# A minibinder interface on a RinA family phage transcriptional regulator

The binder covered a largely helical surface of a RinA family phage transcriptional regulator from Bacillota. This surface joined the target's N-terminal segment to helices from the middle and far end of its chain, with hydrophobic side chains bordered by charged ones. The starting minibinder had 82 residues, forming two helices connected by a loop.

Target: MVKTGTVHTEILKSLVNEFLSYSYWQRQKSELEEDLAILEERMYELSGISYDGIPQKNRKQNQESRLIQLITDKEKIEERLRFIQSKEDFVKEMMDIMSENDQEFIMKSLIYRSAYDTNDSIGMKSSITESGVRYKINTIISRTFEEYLTKETKKGGKVEQTAG

Starting binder: MSEEERRGESSEEENEELKELWREFLRLALEVLREMERRGGEDGEAAEEVAEIFKQSSDWGKEELEEAIEELREILEELKRR

Backbone model:
Amino acid sequence: MVKTGTVHTEILKSLVNEFLSYSYWQRQKSELEEDLAILEERMYELSGISYDGIPQKNRKQNQESRLIQLITDKEKIEERLRFIQSKEDFVKEMMDIMSENDQEFIMKSLIYRSAYDTNDSIGMKSSITESGVRYKINTIISRTFEEYLTKETKKGGKVEQTAG
Amino acid sequence: MSEEERRGESSEEENEELKELWREFLRLALEVLREMERRGGEDGEAAEEVAEIFKQSSDWGKEELEEAIEELREILEELKRR
Repeated sequence: MVKTGTVHTEILKSLVNEFLSYSYWQRQKSELEEDLAILEERMYELSGISYDGIPQKNRKQNQESRLIQLITDKEKIEERLRFIQSKEDFVKEMMDIMSENDQEFIMKSLIYRSAYDTNDSIGMKSSITESGVRYKINTIISRTFEEYLTKETKKGGKVEQTAG
Repeated sequence: MSEEERRGESSEEENEELKELWREFLRLALEVLREMERRGGEDGEAAEEVAEIFKQSSDWGKEELEEAIEELREILEELKRR
């Protein structure tokens, strides 16, 4: 039997996981950008410089097949980069709502959390217990989530200076 | 116009669309939670459906988000009917 408290817990787990995954996505993004650059270099080489004058009679068909595969691979990388960018933007927008103290805590406890960090080790740096770390994370994220949804509702009515 | 400039503009538009879908999904989930609380928390089937939706949400793209949004809207409408 699933209760309302379980739904709230799953929402918070999902939101916290977005923050825990932020550094992983940044690394994935960097790797994919490097892959894209390598792939674009291969496409340039294939289009006329490295293979000119080498191939047998069948080289042109083989070259087209390779180029089509590279284009397909490029499209896959670009799609993944767009997905990752949307994930990063969500975390950044949530962080921007937080106070400076909350931002610092979330950076230490979630965003820059290492594989060796535990809530106990993070708590020692902040002079709070392991359960206090969990409670503080959940409180900050839940409050920020509520404000995030409210702020986006008001976004259309709030005019900042629009000069480029 | 270079392909990189055109790609950058398209990527920004798709990025904005994904962010709006994610936000709408979260907004609906909060509305469902508030409606369940208003009804006194006796909505075990609806709670199970919403919890399952969130367990699966980590890798969703546009199509999954659109489907989840529709599911949450149906749940919310059912809760409001009593």

All structures and binding effects described here were computed rather than measured, so however plausible, they remain predictions.

## The flanks of the binder helices

The first mutant was Arg23His/Ser57Asn. Binder Arg23 had packed against target Tyr148, Leu149 and Glu152, forming a salt bridge with the last, while binder Ser57 hydrogen-bonded to target Ser14. In short, much worse binding was predicted. No reliable bound arrangement emerged. Histidine lacks arginine's reach and dependable charge, but either substitution could have been responsible.

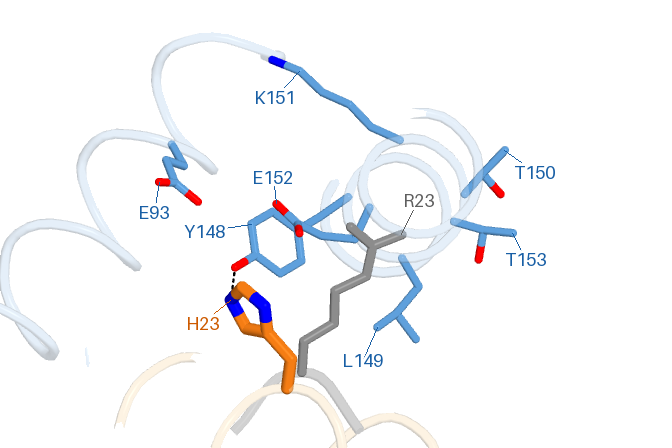
Arg23His near target Tyr148, Leu149 and Glu152, with the old side chain gray, the new one orange and target residues blue. In every panel, a dashed line is a polar contact in that particular model; a bond that most other predictions lack is treated as absent in the text.

Arg27Ser/Gly44Glu changed binder residues that only grazed the target, Arg27 at Leu149 and Thr153, and Gly44 at Val2. As far as predicted binding went, the pair was neutral. Ser27 still brushed Leu149, Glu44 found no lasting partner, and binder Ala51 settled against target Glu10. Both positions appeared peripheral, and neither substitution was kept.

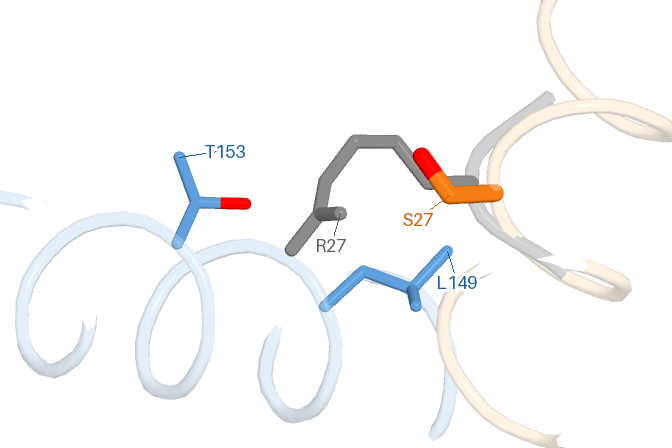
Arg27Ser beside target Leu149 and Thr153.

## The connecting loop and second helix

Gly41Ile altered a binder loop residue that lay lightly against target Thr4. The mutant was predicted to outperform the starting design and was carried forward. The backbone of Ile41 hydrogen-bonded to Thr4, binder Glu42 and Gly44 made backbone hydrogen bonds with target Thr4 and Val2, and binder Asp43 packed on target Lys3. The branched isoleucine may have restricted the loop to a shape suited to pairing with the target's N-terminal segment.

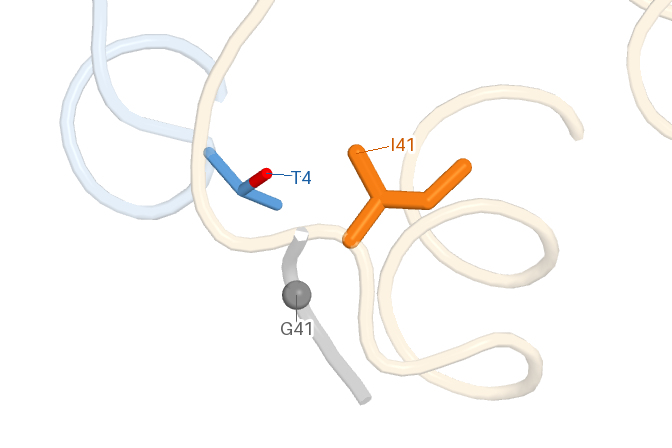
Gly41Ile next to target Thr4.

Lys55His replaced a lysine in the binder's second helix that packed on target Glu10. The prediction was for much worse binding than the best design so far. The complex could not be modelled with confidence. A long, flexible, positive side chain may have suited this acidic spot better than a short, mostly neutral ring.

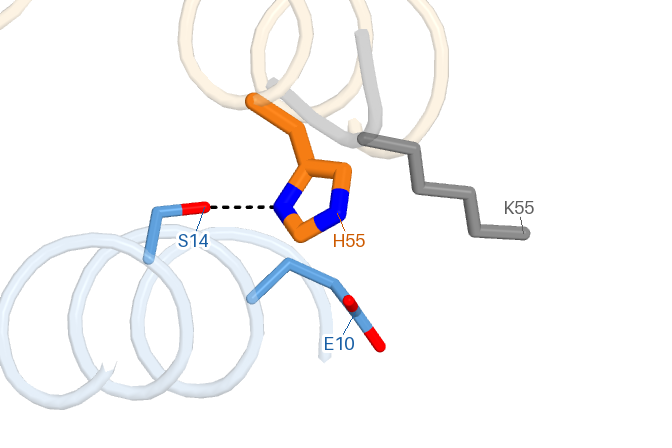
Lys55His near target Glu10 and Ser14.

Ile41Asn returned to the binder loop, where the isoleucine's backbone bonded to target Thr4. For binding, the substitution was predicted to be strongly detrimental. The binder had no dependable placement. Asparagine, like glycine, tolerates backbone shapes that isoleucine disfavors, which could have loosened the loop, although this did not explain why it fared worse than the original glycine.

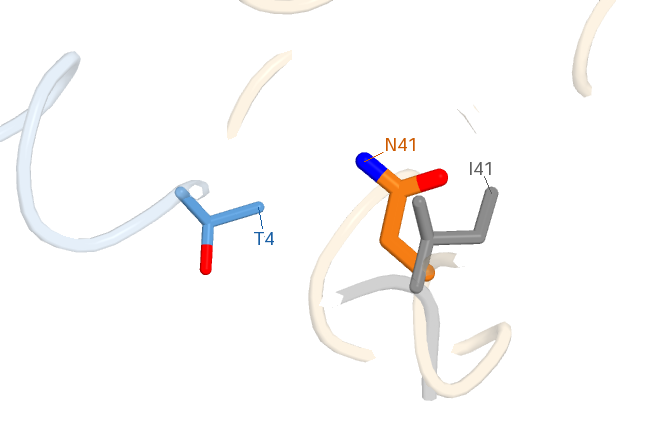
Ile41Asn next to target Thr4.

## Residues facing the target's acidic side chains

Arg34Gln changed the binder arginine that formed a salt bridge with target Glu146. The best design so far was expected to remain the better binder. Gln34 made no steady contact with the target, suggesting that it gave up an electrostatic attraction and supplied nothing in exchange.

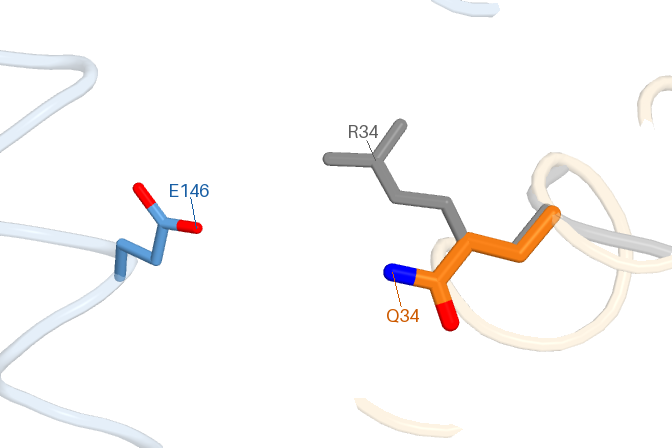
Arg34Gln near target Glu146.

Arg23Glu reversed the charge of a binder residue that bridged to target Glu152, packed on it and Tyr148, and hydrogen-bonded to the backbone of Tyr148 and Leu149. The computed result was worse binding. Glu23 retained the packing and hydrogen-bonded to Tyr148, but sat close to the like charges of target Glu93 and Glu152. Binder Lys19 also lost its contacts with target Ser86 and Asp89. Repulsion probably outweighed a new salt bridge between binder Asp43 and target Lys3.

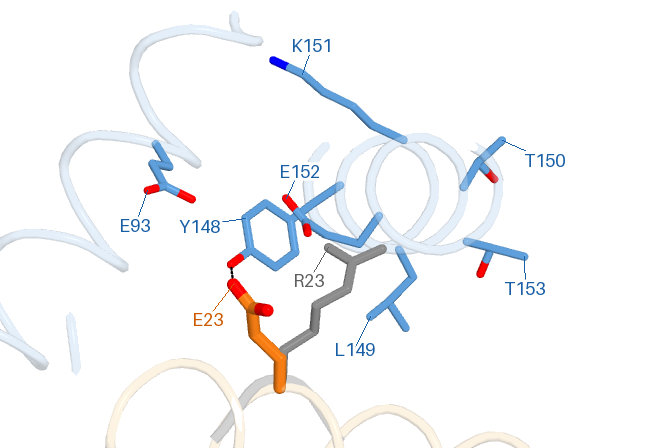
Arg23Glu among target Glu93, Tyr148, Leu149 and Glu152.

Ala51Glu enlarged a second-helix binder residue that made only glancing contact with target Val2, Val7 and Glu10. In terms of modelled binding, it was highly detrimental. No convincing complex was obtained. The glutamate may have crowded this space while placing negative charge beside Glu10.

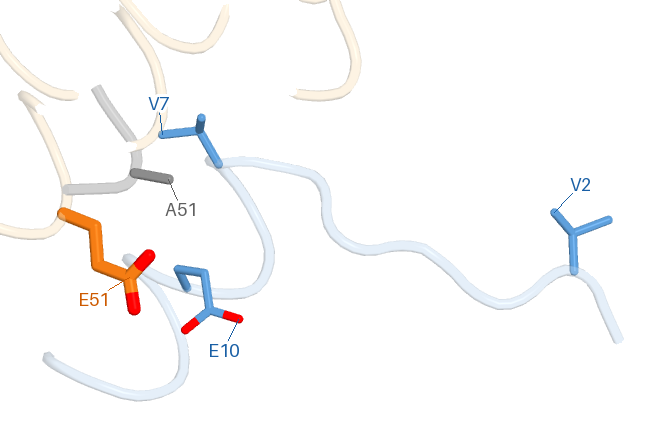
Ala51Glu facing target Val2, Val7 and Glu10.

## Along the binder's first helix

Ser11Gln lengthened a binder side chain that just reached target Arg82. The mutant was predicted to roughly match the best design so far and was not adopted. Gln11 packed on Arg82, while the salt bridge from binder Arg23 to target Glu152 disappeared. The added contact at this edge apparently brought little net benefit.

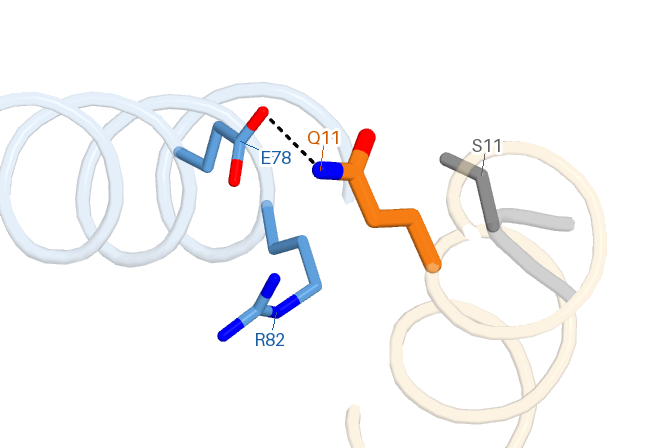
Ser11Gln near target Glu78 and Arg82.

Leu33Arg introduced a charge where the binder leucine packed against target Val7 and His8. Put briefly, weaker binding was predicted. Arg33 kept that packing, hydrogen-bonded to His8 and bridged to target Glu146. However, binder Met36 and Glu42 lost their contacts with target Thr4, and binder Asp43 came away from target Lys3. The long side chain may have disturbed the neighboring loop's fit.

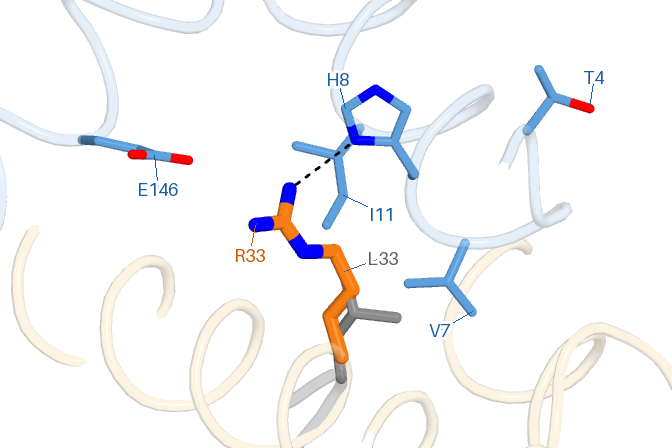
Leu33Arg near target Val7, His8 and Glu146.

Asn15Leu replaced a binder asparagine that packed on target Gln85 and Ser86 and hydrogen-bonded to Asp89 and the Ser86 backbone. For predicted binding, this was beneficial, and it joined Ile41 in the best design so far. Leu15 preserved the packing without the hydrogen bonds, and the salt bridge from binder Arg23 was again absent. Leucine favors helices and is cheaper to remove from water, which may have more than compensated.

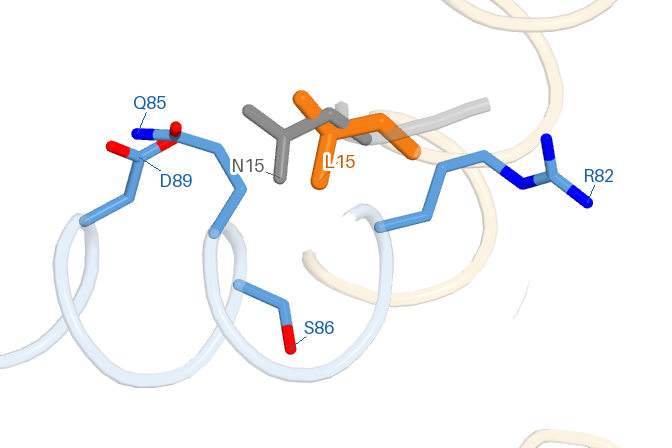
Asn15Leu against target Gln85, Ser86 and Asp89.

Leu33Gly/Arg34Asp changed both the binder leucine resting on target Val7 and His8 and the arginine paired with target Glu146. The mutant was predicted to outperform the best design so far, and both substitutions were retained. Gly33 made only faint contact, whereas Asp34 formed a salt bridge with target Lys3 and hydrogen-bonded to His8. Binder Ala29, Glu37 and Glu42 gained packing on target Ile11, His8 and Gly5, respectively, as binder contacts with Thr4 were lost. Removing bulk may have let the target's N-terminal segment resettle against the aspartate, but neither substitution was tested alone.

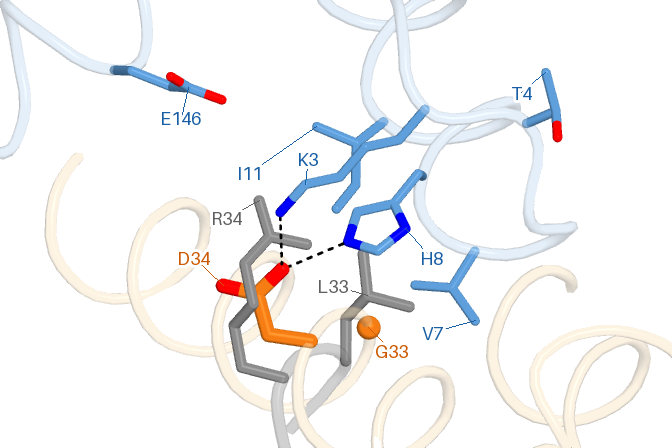
Leu33Gly/Arg34Asp near target Lys3, Val7, His8 and Glu146.

## The second helix and the interface rim

Phe54Arg replaced the binder aromatic ring packed against target Val7, Glu10 and Ile11. The computed outcome was much worse binding. Arg54 formed a salt bridge and a hydrogen bond with Glu10 and packed on target Ser14, but left Val7 and Ile11. Other contacts shifted, and binder Glu42 lost its hold on target Gly5 and Thr6. The polar gains probably could not replace the ring's hydrophobic packing.

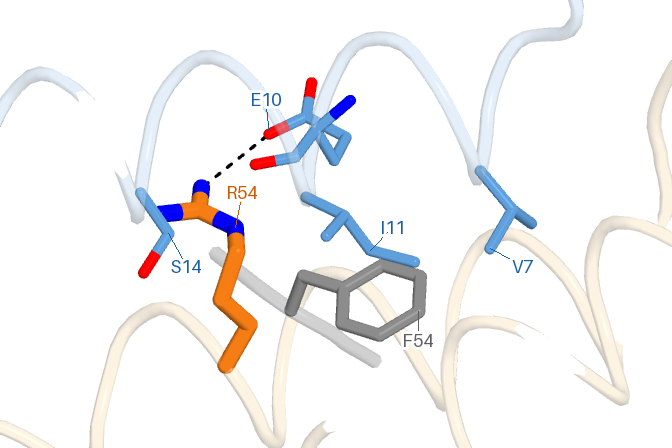
Phe54Arg beside target Val7, Glu10, Ile11 and Ser14.

Glu14Asp/Ser58Leu altered binder Glu14, which packed and formed a salt bridge with target Arg82, and binder Ser58, whose backbone hydrogen-bonded to target Lys87. Together they were predicted to be detrimental to binding. The shorter Asp14 kept the packing but not the bridge. Leu58 lost the hydrogen bond and merely skimmed the nearby surface, while binder Phe54 shifted from target Val7 toward Ser14. Either substitution might have accounted for the decline.

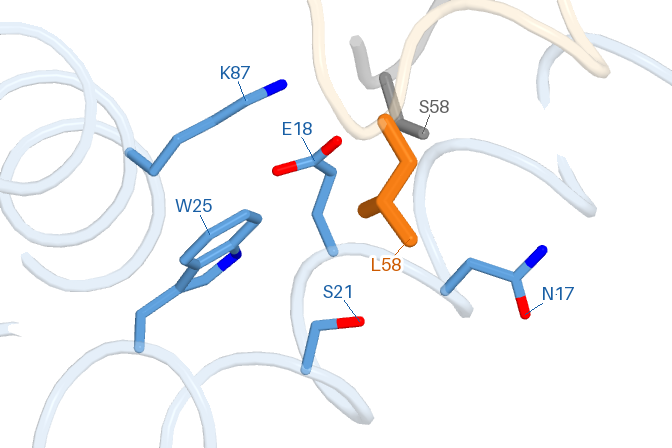
Ser58Leu near target Glu18, Ser21, Trp25 and Lys87.

Ser11Lys/Asp43Glu changed two hydrogen-bonding binder residues, Ser11 at target Arg82 and Asp43 at target Thr6. The mutant was expected to bind about as well as the best design so far and was not kept. Lys11 formed a salt bridge with target Glu78, whereas Glu43 only brushed target Thr4 and Thr6. The gain and losses may have cancelled, or each may have mattered little.

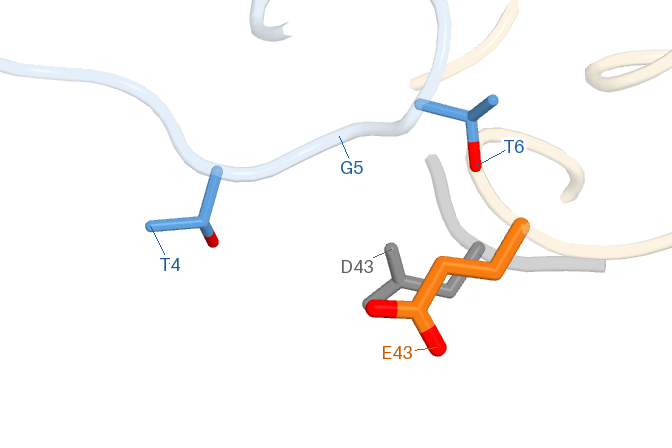
Asp43Glu beside target Thr4, Gly5 and Thr6.

## The complete interface

The best design overall carried Asn15Leu/Leu33Gly/Arg34Asp/Gly41Ile. It had a confidently modelled interface and was predicted to bind far better than the starting design.

Final binder: MSEEERRGESSEEELEELKELWREFLRLALEVGDEMERRGIEDGEAAEEVAEIFKQSSDWGKEELEEAIEELREILEELKRR

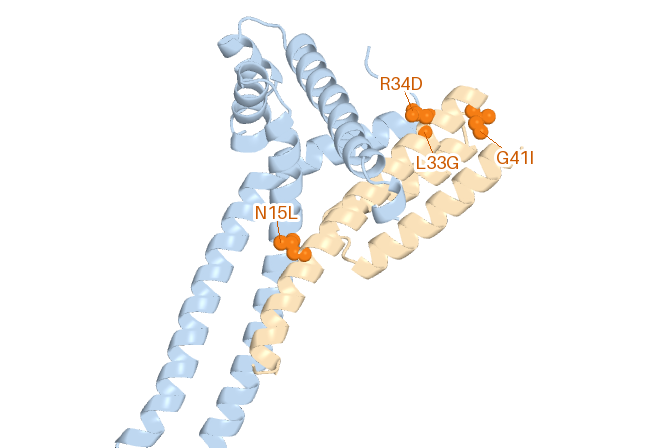
The final complex, with the target pale blue, the binder pale orange and side chains that differ from the start as orange spheres.

The predictions favored a hydrophobic center, with binder Phe54 on target Val7 and Ile11 and binder Leu15 on target Gln85 and Ser86. Binder Leu18, Trp22, Leu26 and Leu30, never varied, covered target Leu15, Phe83, Phe90, Phe145 and Leu149. Near the target's N-terminus, the models preferred isoleucine at binder position 41 and the combination of Gly33 with Asp34. At the rim, they favored keeping long positive side chains at binder positions 23 and 55, facing target Glu152 and Glu10, and a small one at 51. Binder Glu14 and Ser58 were best retained, though tested only together, while position 11 tolerated other polar residues.

The predictions argued against acids at binder positions 23 and 51, asparagine at 41, histidine at 55, an uncompensated loss of Arg34, and arginine at 33 or 54, where new salt bridges came at the expense of existing packing.